The target is a JAB1/MPN/MOV34 metalloenzyme domain-containing protein from a Candidatus Lokiarchaeota archaeon.

Target sequence: MNVYSRIKIRRSHLNILNEWALECAPMEAPALLVGKVETKNNGELIAIVSDVYPMPNIEQSTVRFQIDPEEYYKIFQAAEEENKLIVGIFHSHPMEAKPSGVDLPFMKLHGNIWVILSTTQQENRLKAYQYINDRLNKIKIEIVE

Starting minibinder sequence: QSDLAFAVALAAEIWKNYDPESTEMLRRVYEYVKRFAERKGIDLREHLRENLDEEHAKMALDAIDFLESQ

A model of the two together, with the target as the first chain:
């Protein structure tokens, strides 16, 4: 599994994700991040988000989320047809923007980038991570204006 | 790739641990993923073992075994 160095997200997409998170609060608000991957000469991966898909939280919980597997597959298939992939999974927390113990099993299951937004913190509200080789790595977020 | 394994594992987890009446959802996800895997020449069961941890792989494979026994 390859290590990402950063994820590029447009400001307009972050605005969509933030509005989605506020709409769902205090429930966790999941979304899928679709795009392409650029490989640097040193082998590092950069995820470039081109589309965001807010998803219903079928768990209806403030401490975890669940994504509809049929909707996940449909988005995967549409992305694959455009030579894109699901580069990451977004969700919001009513707490700090860091993985909880409940998040870690899902992060192990999907080894791409996880982007977490806190709906209650005033600073450091948006963080990105990759769980790989039994370690949680921070991923840089580059906001594209 | 790992998105196929994720979709099946997620469906299997929902079916086993959260909504045992979701057999039709599980079957549809399996059929979608199976058809995709066949088109791409992917051995689905081996793909699940390679891309999931032991617990999720067992859950996914057990769900497939159940569906195939119908």
């Amino acid at each position: 599994m390859n290590v990402y160095s950063r994820i590029k997200i447009r400001r307009s997409h972050l605005n969509i994700l933030n509005e989605w998170a506020l709409e769902c609060a205090p429930m966790e608000a999941p979304a899928l991040l679709v795009g392409k991957v650029e490989t640097k000469n040193n082998g590092e991966l950069i995820a470039i988000v081109s589309d965001v898909y807010p998803m219903p939280n079928i768990e209806q919980s403030t401490v975890r989320f669940q994504i509809d597997p049929e909707e996940y597959y449909k988005i995967f298939q549409a992305a694959e047809e455009e030579n894109k992939l699901i580069v990451g999974i977004f969700h919001s927390h009513p707490m700090e923007a860091k993985p909880s113990g409940v998040d870690l099993p899902f992060m192990k299951l999907h080894g791409n980038i996880w982007v977490i937004l806190s709906t209650t913190q005033q600073e450091n509200r948006l963080k990105a991570y990759q769980y790989i080789n039994d370690r949680l790595n921070k991923i840089k977020i580059e906001i594209v204006e | 790739q790992s998105d196929l394994a994720f979709a099946v594992a997620l469906a299997a987890e929902i079916w086993k641990n959260y909504d045992p009446e979701s057999t039709e959802m599980l079957r549809r996800v399996y059929e979608y993923v199976k058809r995709f895997a066949e088109r791409k020449g992917i051995d689905l069961r081996e793909h699940l073992r390679e891309n999931l941890d032991e617990e999720h792989a067992k859950m996914a494979l057990d769900a497939i075994d159940f569906l195939e026994s119908q």

Nobody has measured binding here; every structure and outcome is a computed prediction.

The first trial is Ala11Thr, in the binder's first helix, where alanine rests against the target's Pro69. Does this replacement give better affinity than the starting design has?

Prediction: No, far poorer affinity. The variant cannot be placed on the target with confidence. Threonine branches close to the backbone and probably needs more room than the proline ring leaves. The starting design remains the incumbent, the best so far and the basis for the next trial.

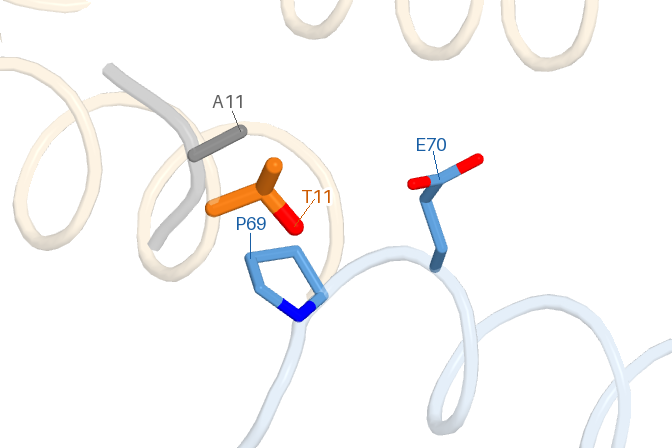
Ala11Thr overlaid on the earlier pose near Pro69 and Glu70, with the old side chain gray, the new one orange and target residues blue. Here and below, any dashes link polar atoms that lie close in one sampled model; the text follows the consensus of the predictions, so the two can differ.

Arg28, in the binder's second helix, lies against the target's Glu70 and forms a salt bridge with it. If we swap in Arg28Met, does the binder hold on any differently?

Prediction: Yes, it loses much of its hold, and no reliable binding arrangement emerges. Methionine is long but uncharged, which suggests that the positive charge beside Glu70 matters.

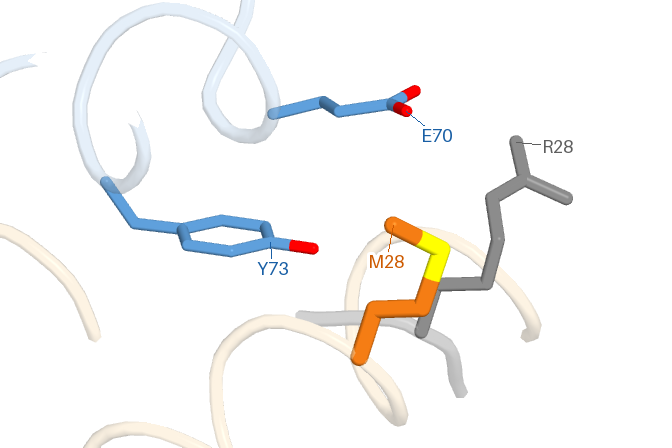
Arg28Met beside target residues Glu70 and Tyr73.

Return to the binder's Ala11 and its contact with target Pro69. Suppose someone claims that Ala11Arg would impair recognition of the target. True?

Prediction: True, and severely. The model finds no convincing complex. Flexible arginine fares badly just as branched threonine does, so the likely problem is size.

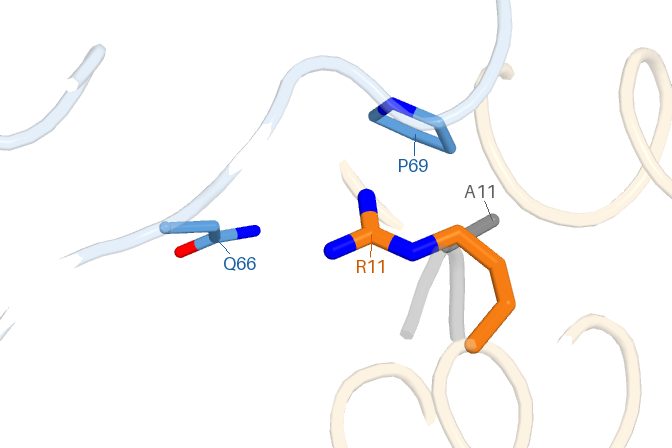
Ala11Arg with the target's Gln66 and Pro69.

The next trial pairs Gln1Asn with Met25Lys. The binder's Gln1 has no lasting contact with the target, while Met25, in the second helix, leans on target Pro69 and Glu70. Does the pair give better affinity than the incumbent has?

Prediction: Yes, better affinity. Lys25 keeps methionine's contacts and adds salt bridges to target Asp68 and Glu70. Asn1 finds no steady partner, and binder Leu10 now reaches target Tyr72. Lysine plausibly suits this acidic patch by offering a greasy stem with a positive tip, although the trial does not separate the replacements. Both are carried forward in the new incumbent.

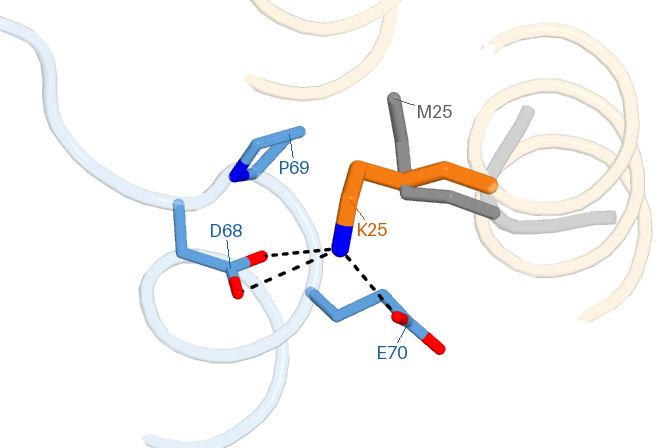
Met25Lys with target residues Asp68, Pro69 and Glu70.

Ile14, on the binder's first helix, touches the target's Gln66 and Pro69. Would Ile14Ser change how well the binder holds on?

Prediction: Yes, its hold weakens. Ser14 still meets Pro69 but no longer Gln66. Elsewhere, binder Asp3 gains a hydrogen bond to the backbone of target Ile86, and binder Ala7 meets target Tyr72. These apparently cannot make up for the nonpolar surface lost with isoleucine.

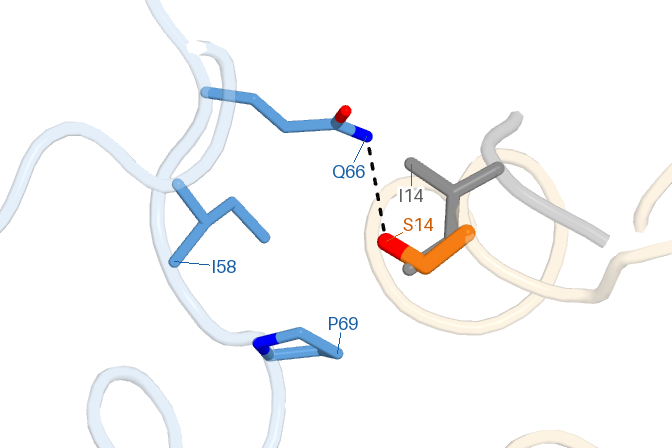
Ile14Ser near the target's Ile58, Gln66 and Pro69.

In the binder's fourth helix, His56 sits against target Leu109. Is it true that His56Tyr would impair recognition?

Prediction: Not true; recognition stays about steady. Tyr56 keeps the Leu109 contact, touches target Pro105 and hydrogen-bonds to its backbone, while binder Ala7 meets target Tyr72. The added contacts bring no clear gain, for no evident reason, and the incumbent keeps histidine.

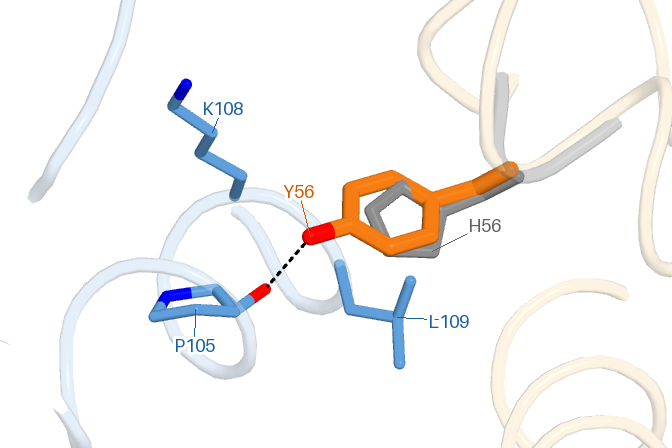
His56Tyr with target Pro105, Lys108 and Leu109.

Phe36, in the binder's second helix, lies against Tyr73, Phe76 and Glu80 on a target helix. Does Phe36Gln improve on the incumbent's affinity?

Prediction: No, affinity is much poorer. Gln36 makes no stable contact, and target Tyr73 also loses its backbone hydrogen bond with binder Tyr32 and its packing with binder Val33. New contacts, from binder Glu13 to target Phe106 and binder Leu52 to target Leu109, do not compensate. A polar amide is probably a poor substitute for a ring among aromatic neighbours.

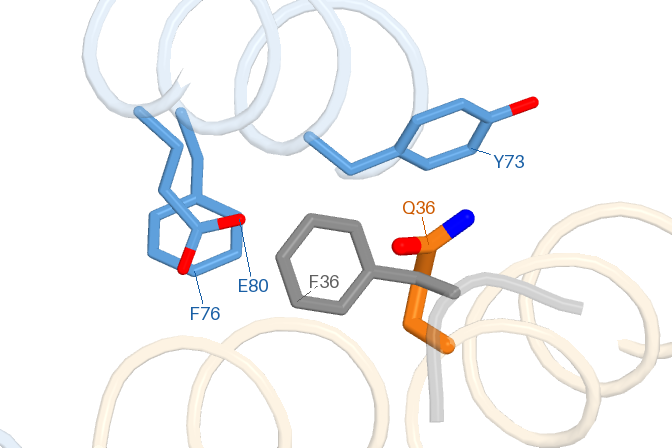
Phe36Gln facing the target's Tyr73, Phe76 and Glu80.

Now take Asp3Gln with Tyr32Arg. Asp3, in the binder's first helix, hydrogen-bonds to target Tyr72 and His110 and touches Phe76. Tyr32, in its second, rests on target Glu70 and Tyr73, with a backbone hydrogen bond to the latter. Does this variant grip any differently?

Prediction: Not really; much the same as before. Gln3 trades the old hydrogen bonds for one to the target's Ile86 backbone and lies against Phe76, Leu85 and Ile86. Arg32 keeps the Tyr73 interactions and forms a salt bridge with Glu70, but sits near the like charge of target Lys74. Gains and losses may cancel, and neither replacement is kept.

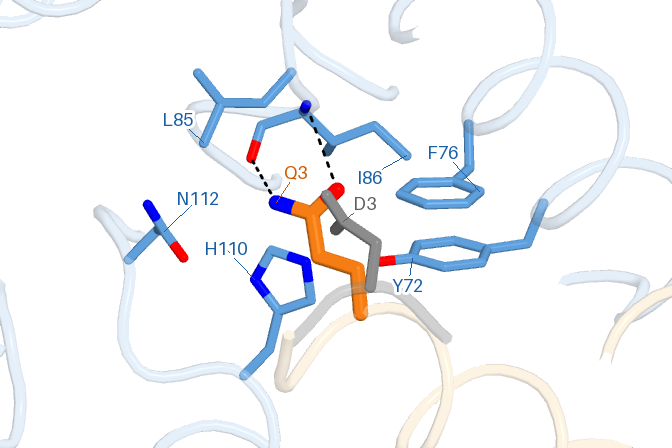
Asp3Gln among target Tyr72, Phe76, Leu85, Ile86 and His110.

Phe6, on the binder's first helix, nestles among the target's Tyr72, Ile89, Leu109 and His110. The claim is that Phe6Leu would impair recognition. True?

Prediction: True, recognition suffers. Leu6 loses Ile89, keeps the other partners and picks up target Phe106. Leucine is still hydrophobic, but seemingly fills this site less well than the longer, flat ring.

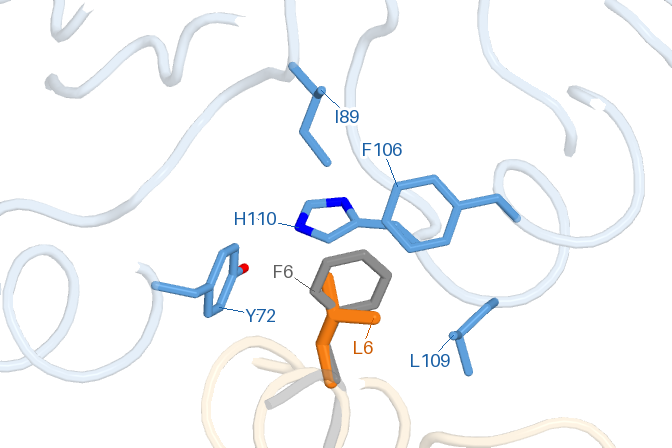
Phe6Leu amid target Tyr72, Ile89, Phe106, Leu109 and His110.

What about a larger ring among those same neighbours of binder Phe6? Does Phe6Trp give better affinity than the incumbent has?

Prediction: No, far poorer affinity. Trp6 touches the same residues as phenylalanine, and binder Ala7, Glu13 and Leu52 gain contacts with target Tyr72, Phe106 and Leu109, respectively. The contacts do not explain the drop. Taken with leucine, it suggests a site that fits phenylalanine's size and shape closely.

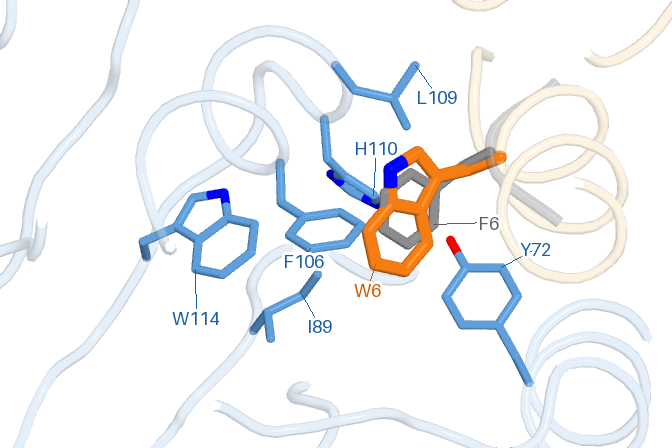
Phe6Trp with target Tyr72, Ile89, Phe106, Leu109, His110 and Trp114.

Ala11Leu and Ile14Val come together. Both original binder residues touch target Pro69, and Ile14 also reaches Gln66. If we swap in this pair, does the hold change?

Prediction: Yes, it weakens greatly, leaving no trustworthy picture of the complex. Crowding by Leu11 would agree with the threonine and arginine trials, but shortening residue 14 may contribute too.

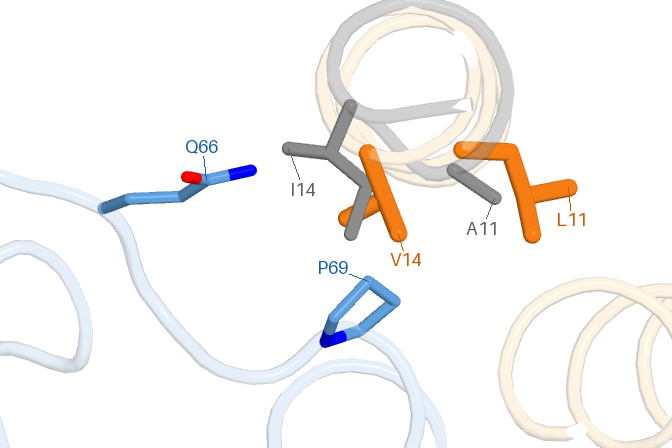
Ala11Leu and Ile14Val beside target Gln66 and Pro69.

On the binder's second helix, Val29 contacts target Pro69 and Glu70, while Phe36 contacts target Tyr73, Phe76 and Glu80. True or false: Val29Ala with Phe36Ala would impair recognition?

Prediction: True, by a wide margin. The binder's placement becomes uncertain. Trimming both side chains presumably strips away packing along this helix, though we cannot apportion the loss.

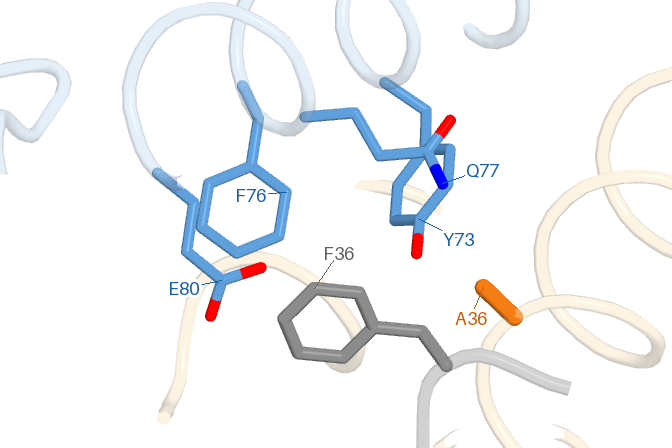
Phe36Ala opposite target Tyr73, Phe76, Gln77 and Glu80.

The binder's Lys25 forms salt bridges with target Asp68 and Glu70 and lies along Pro69 and Glu70. Does Lys25Asp raise affinity above the incumbent's?

Prediction: No, affinity falls sharply, and no dependable complex is found. Aspartate would bring a negative charge to an acidic patch, so repulsion is the likely cause.

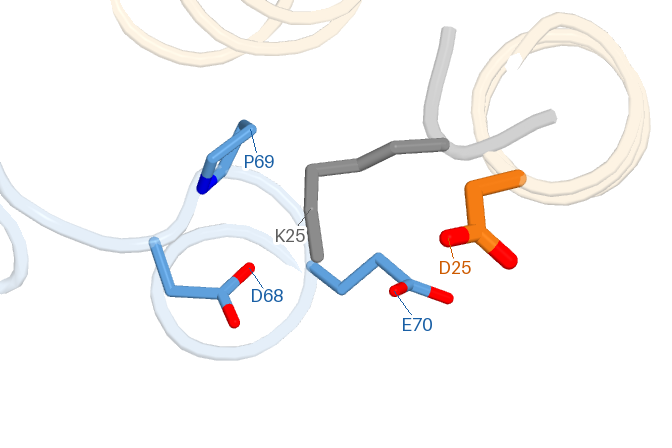
Lys25Asp overlaid on the earlier pose, with target Asp68, Pro69 and Glu70.

Lys25Ala puts a small, neutral side chain where that binder lysine meets target Asp68, Pro69 and Glu70. Does the binder hold on any differently?

Prediction: Yes, it loses hold, though less than with aspartate. Ala25 has no steady partner, and binder Leu10 leaves target Tyr72, while binder Tyr18 gains packing and a hydrogen bond with target Arg64. The order of lysine, then alanine, then aspartate supports the inference that this position benefits from reach and positive charge.

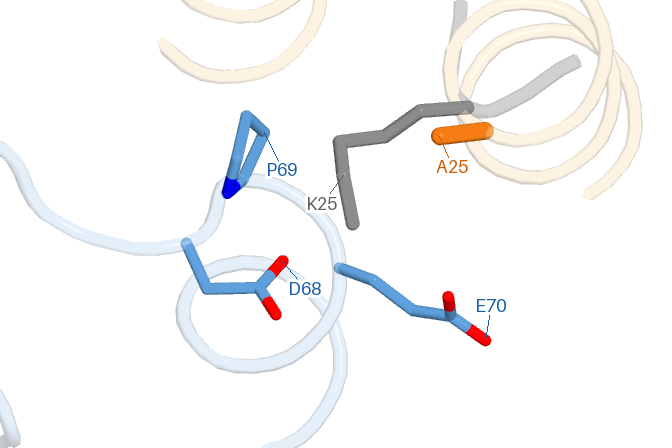
Lys25Ala near target Asp68, Pro69 and Glu70.

Consider again the binder's Asp3, hydrogen-bonded to target Tyr72 and His110 and resting on Phe76. Someone asserts that Asp3Asn would impair recognition. True?

Prediction: Not true; recognition improves. Asn3 gives up the His110 bond, keeps the Tyr72 bond and adds one to the target's Ile86 backbone, while fitting against Tyr72, Phe76 and Ile86. Binder Ala7 also meets Tyr72, as it does in several discarded variants. Unlike aspartate, an amide can donate a hydrogen bond to a backbone carbonyl. Glutamine, tried alongside Tyr32Arg, also reaches Ile86 but lacks the Tyr72 bond, so asparagine's advantage may lie in making both. This variant becomes the incumbent.

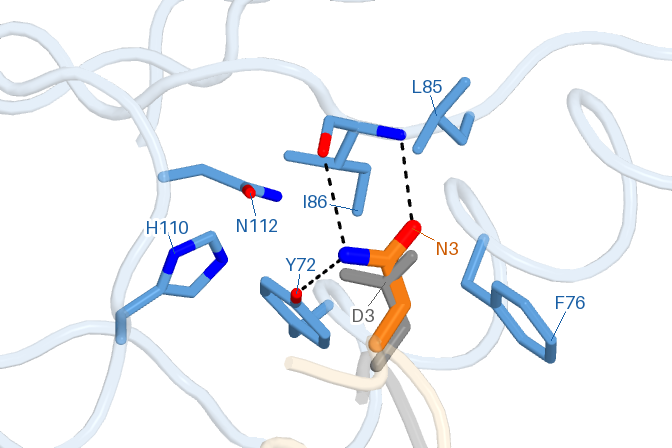
Asp3Asn among target Tyr72, Phe76, Leu85, Ile86 and His110.

In this incumbent, binder Asn1 touches target Gly111, and Asn3 engages target Tyr72, Phe76 and Ile86. Does Asn1Arg with Asn3Asp give better affinity?

Prediction: No, much poorer affinity. Arg1 only grazes target Leu85. Asp3 bonds to Tyr72 and His110 again but loses Ile86, and binder Ala7 parts from Tyr72. Undoing the previous gain probably explains some of the drop; arginine may add to it, but is not tested alone on this incumbent.

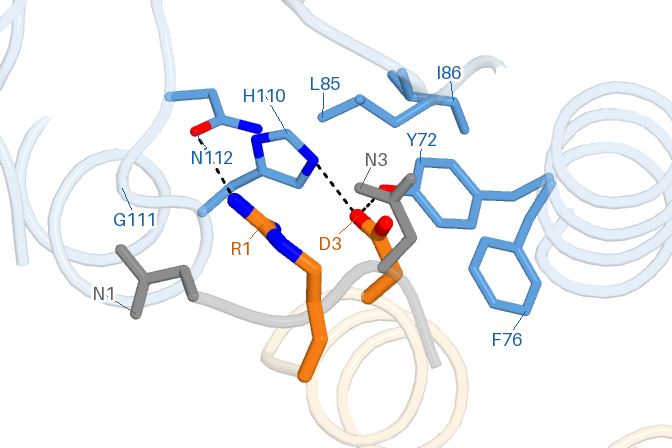
Asn1Arg and Asn3Asp with target Tyr72, Phe76, Leu85, Ile86, His110 and Gly111.

Leu10, in the binder's first helix, contacts target Ile67, Pro69, Tyr72 and Phe106, and binder Val29 contacts Pro69 and Glu70. If we swap in Leu10Ala with Val29Asn, is the grip any different?

Prediction: Yes, it is far weaker, and the model cannot settle on a placement. Shrinking one hydrophobic side chain and making the other polar probably disrupts the packing around Pro69, though either could dominate.

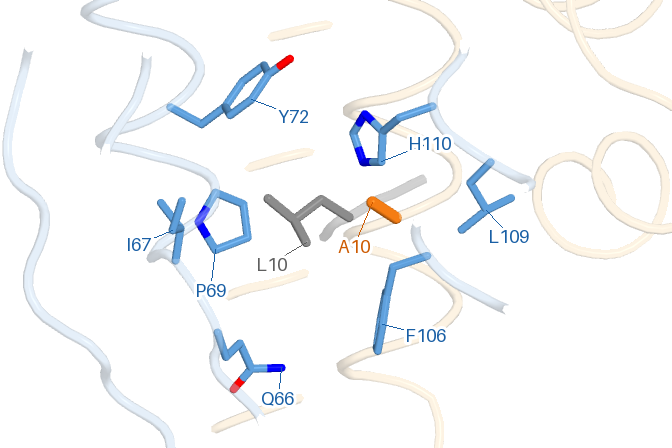
Leu10Ala with target Ile67, Pro69, Tyr72 and Phe106.

The best design overall carries Gln1Asn, Asp3Asn and Met25Lys. It is predicted to bind far better than the starting design, with a confidently modelled interface.

Final sequence: NSNLAFAVALAAEIWKNYDPESTEKLRRVYEYVKRFAERKGIDLREHLRENLDEEHAKMALDAIDFLESQ

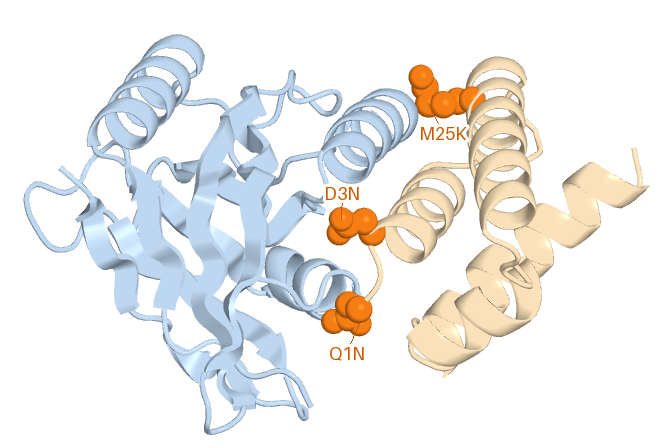
The final complex, with the target pale blue, the binder pale orange and side chains that differ from the start as orange spheres.

What, then, does this target want from a binder? The predictions favor closely fitted nonpolar side chains on the first two helices: Phe6 among target Tyr72, Ile89, Leu109 and His110, Phe36 beside target Phe76, and a small Ala11 and bulkier Ile14 against target Pro69. Binder Leu10 and Val29 appear to complete that surface, although they are changed only in paired replacements.

Around this packing, the predictions favor long, positive side chains at binder positions 25 and 28, facing the acidic patch of target Asp68 and Glu70, and asparagine at position 3, linking target Tyr72 and the Ile86 backbone. They argue against enlarging binder residue 11, resizing Phe6, putting polar residues in place of Ile14 or Phe36, and removing or reversing the positive charge opposite the acidic patch.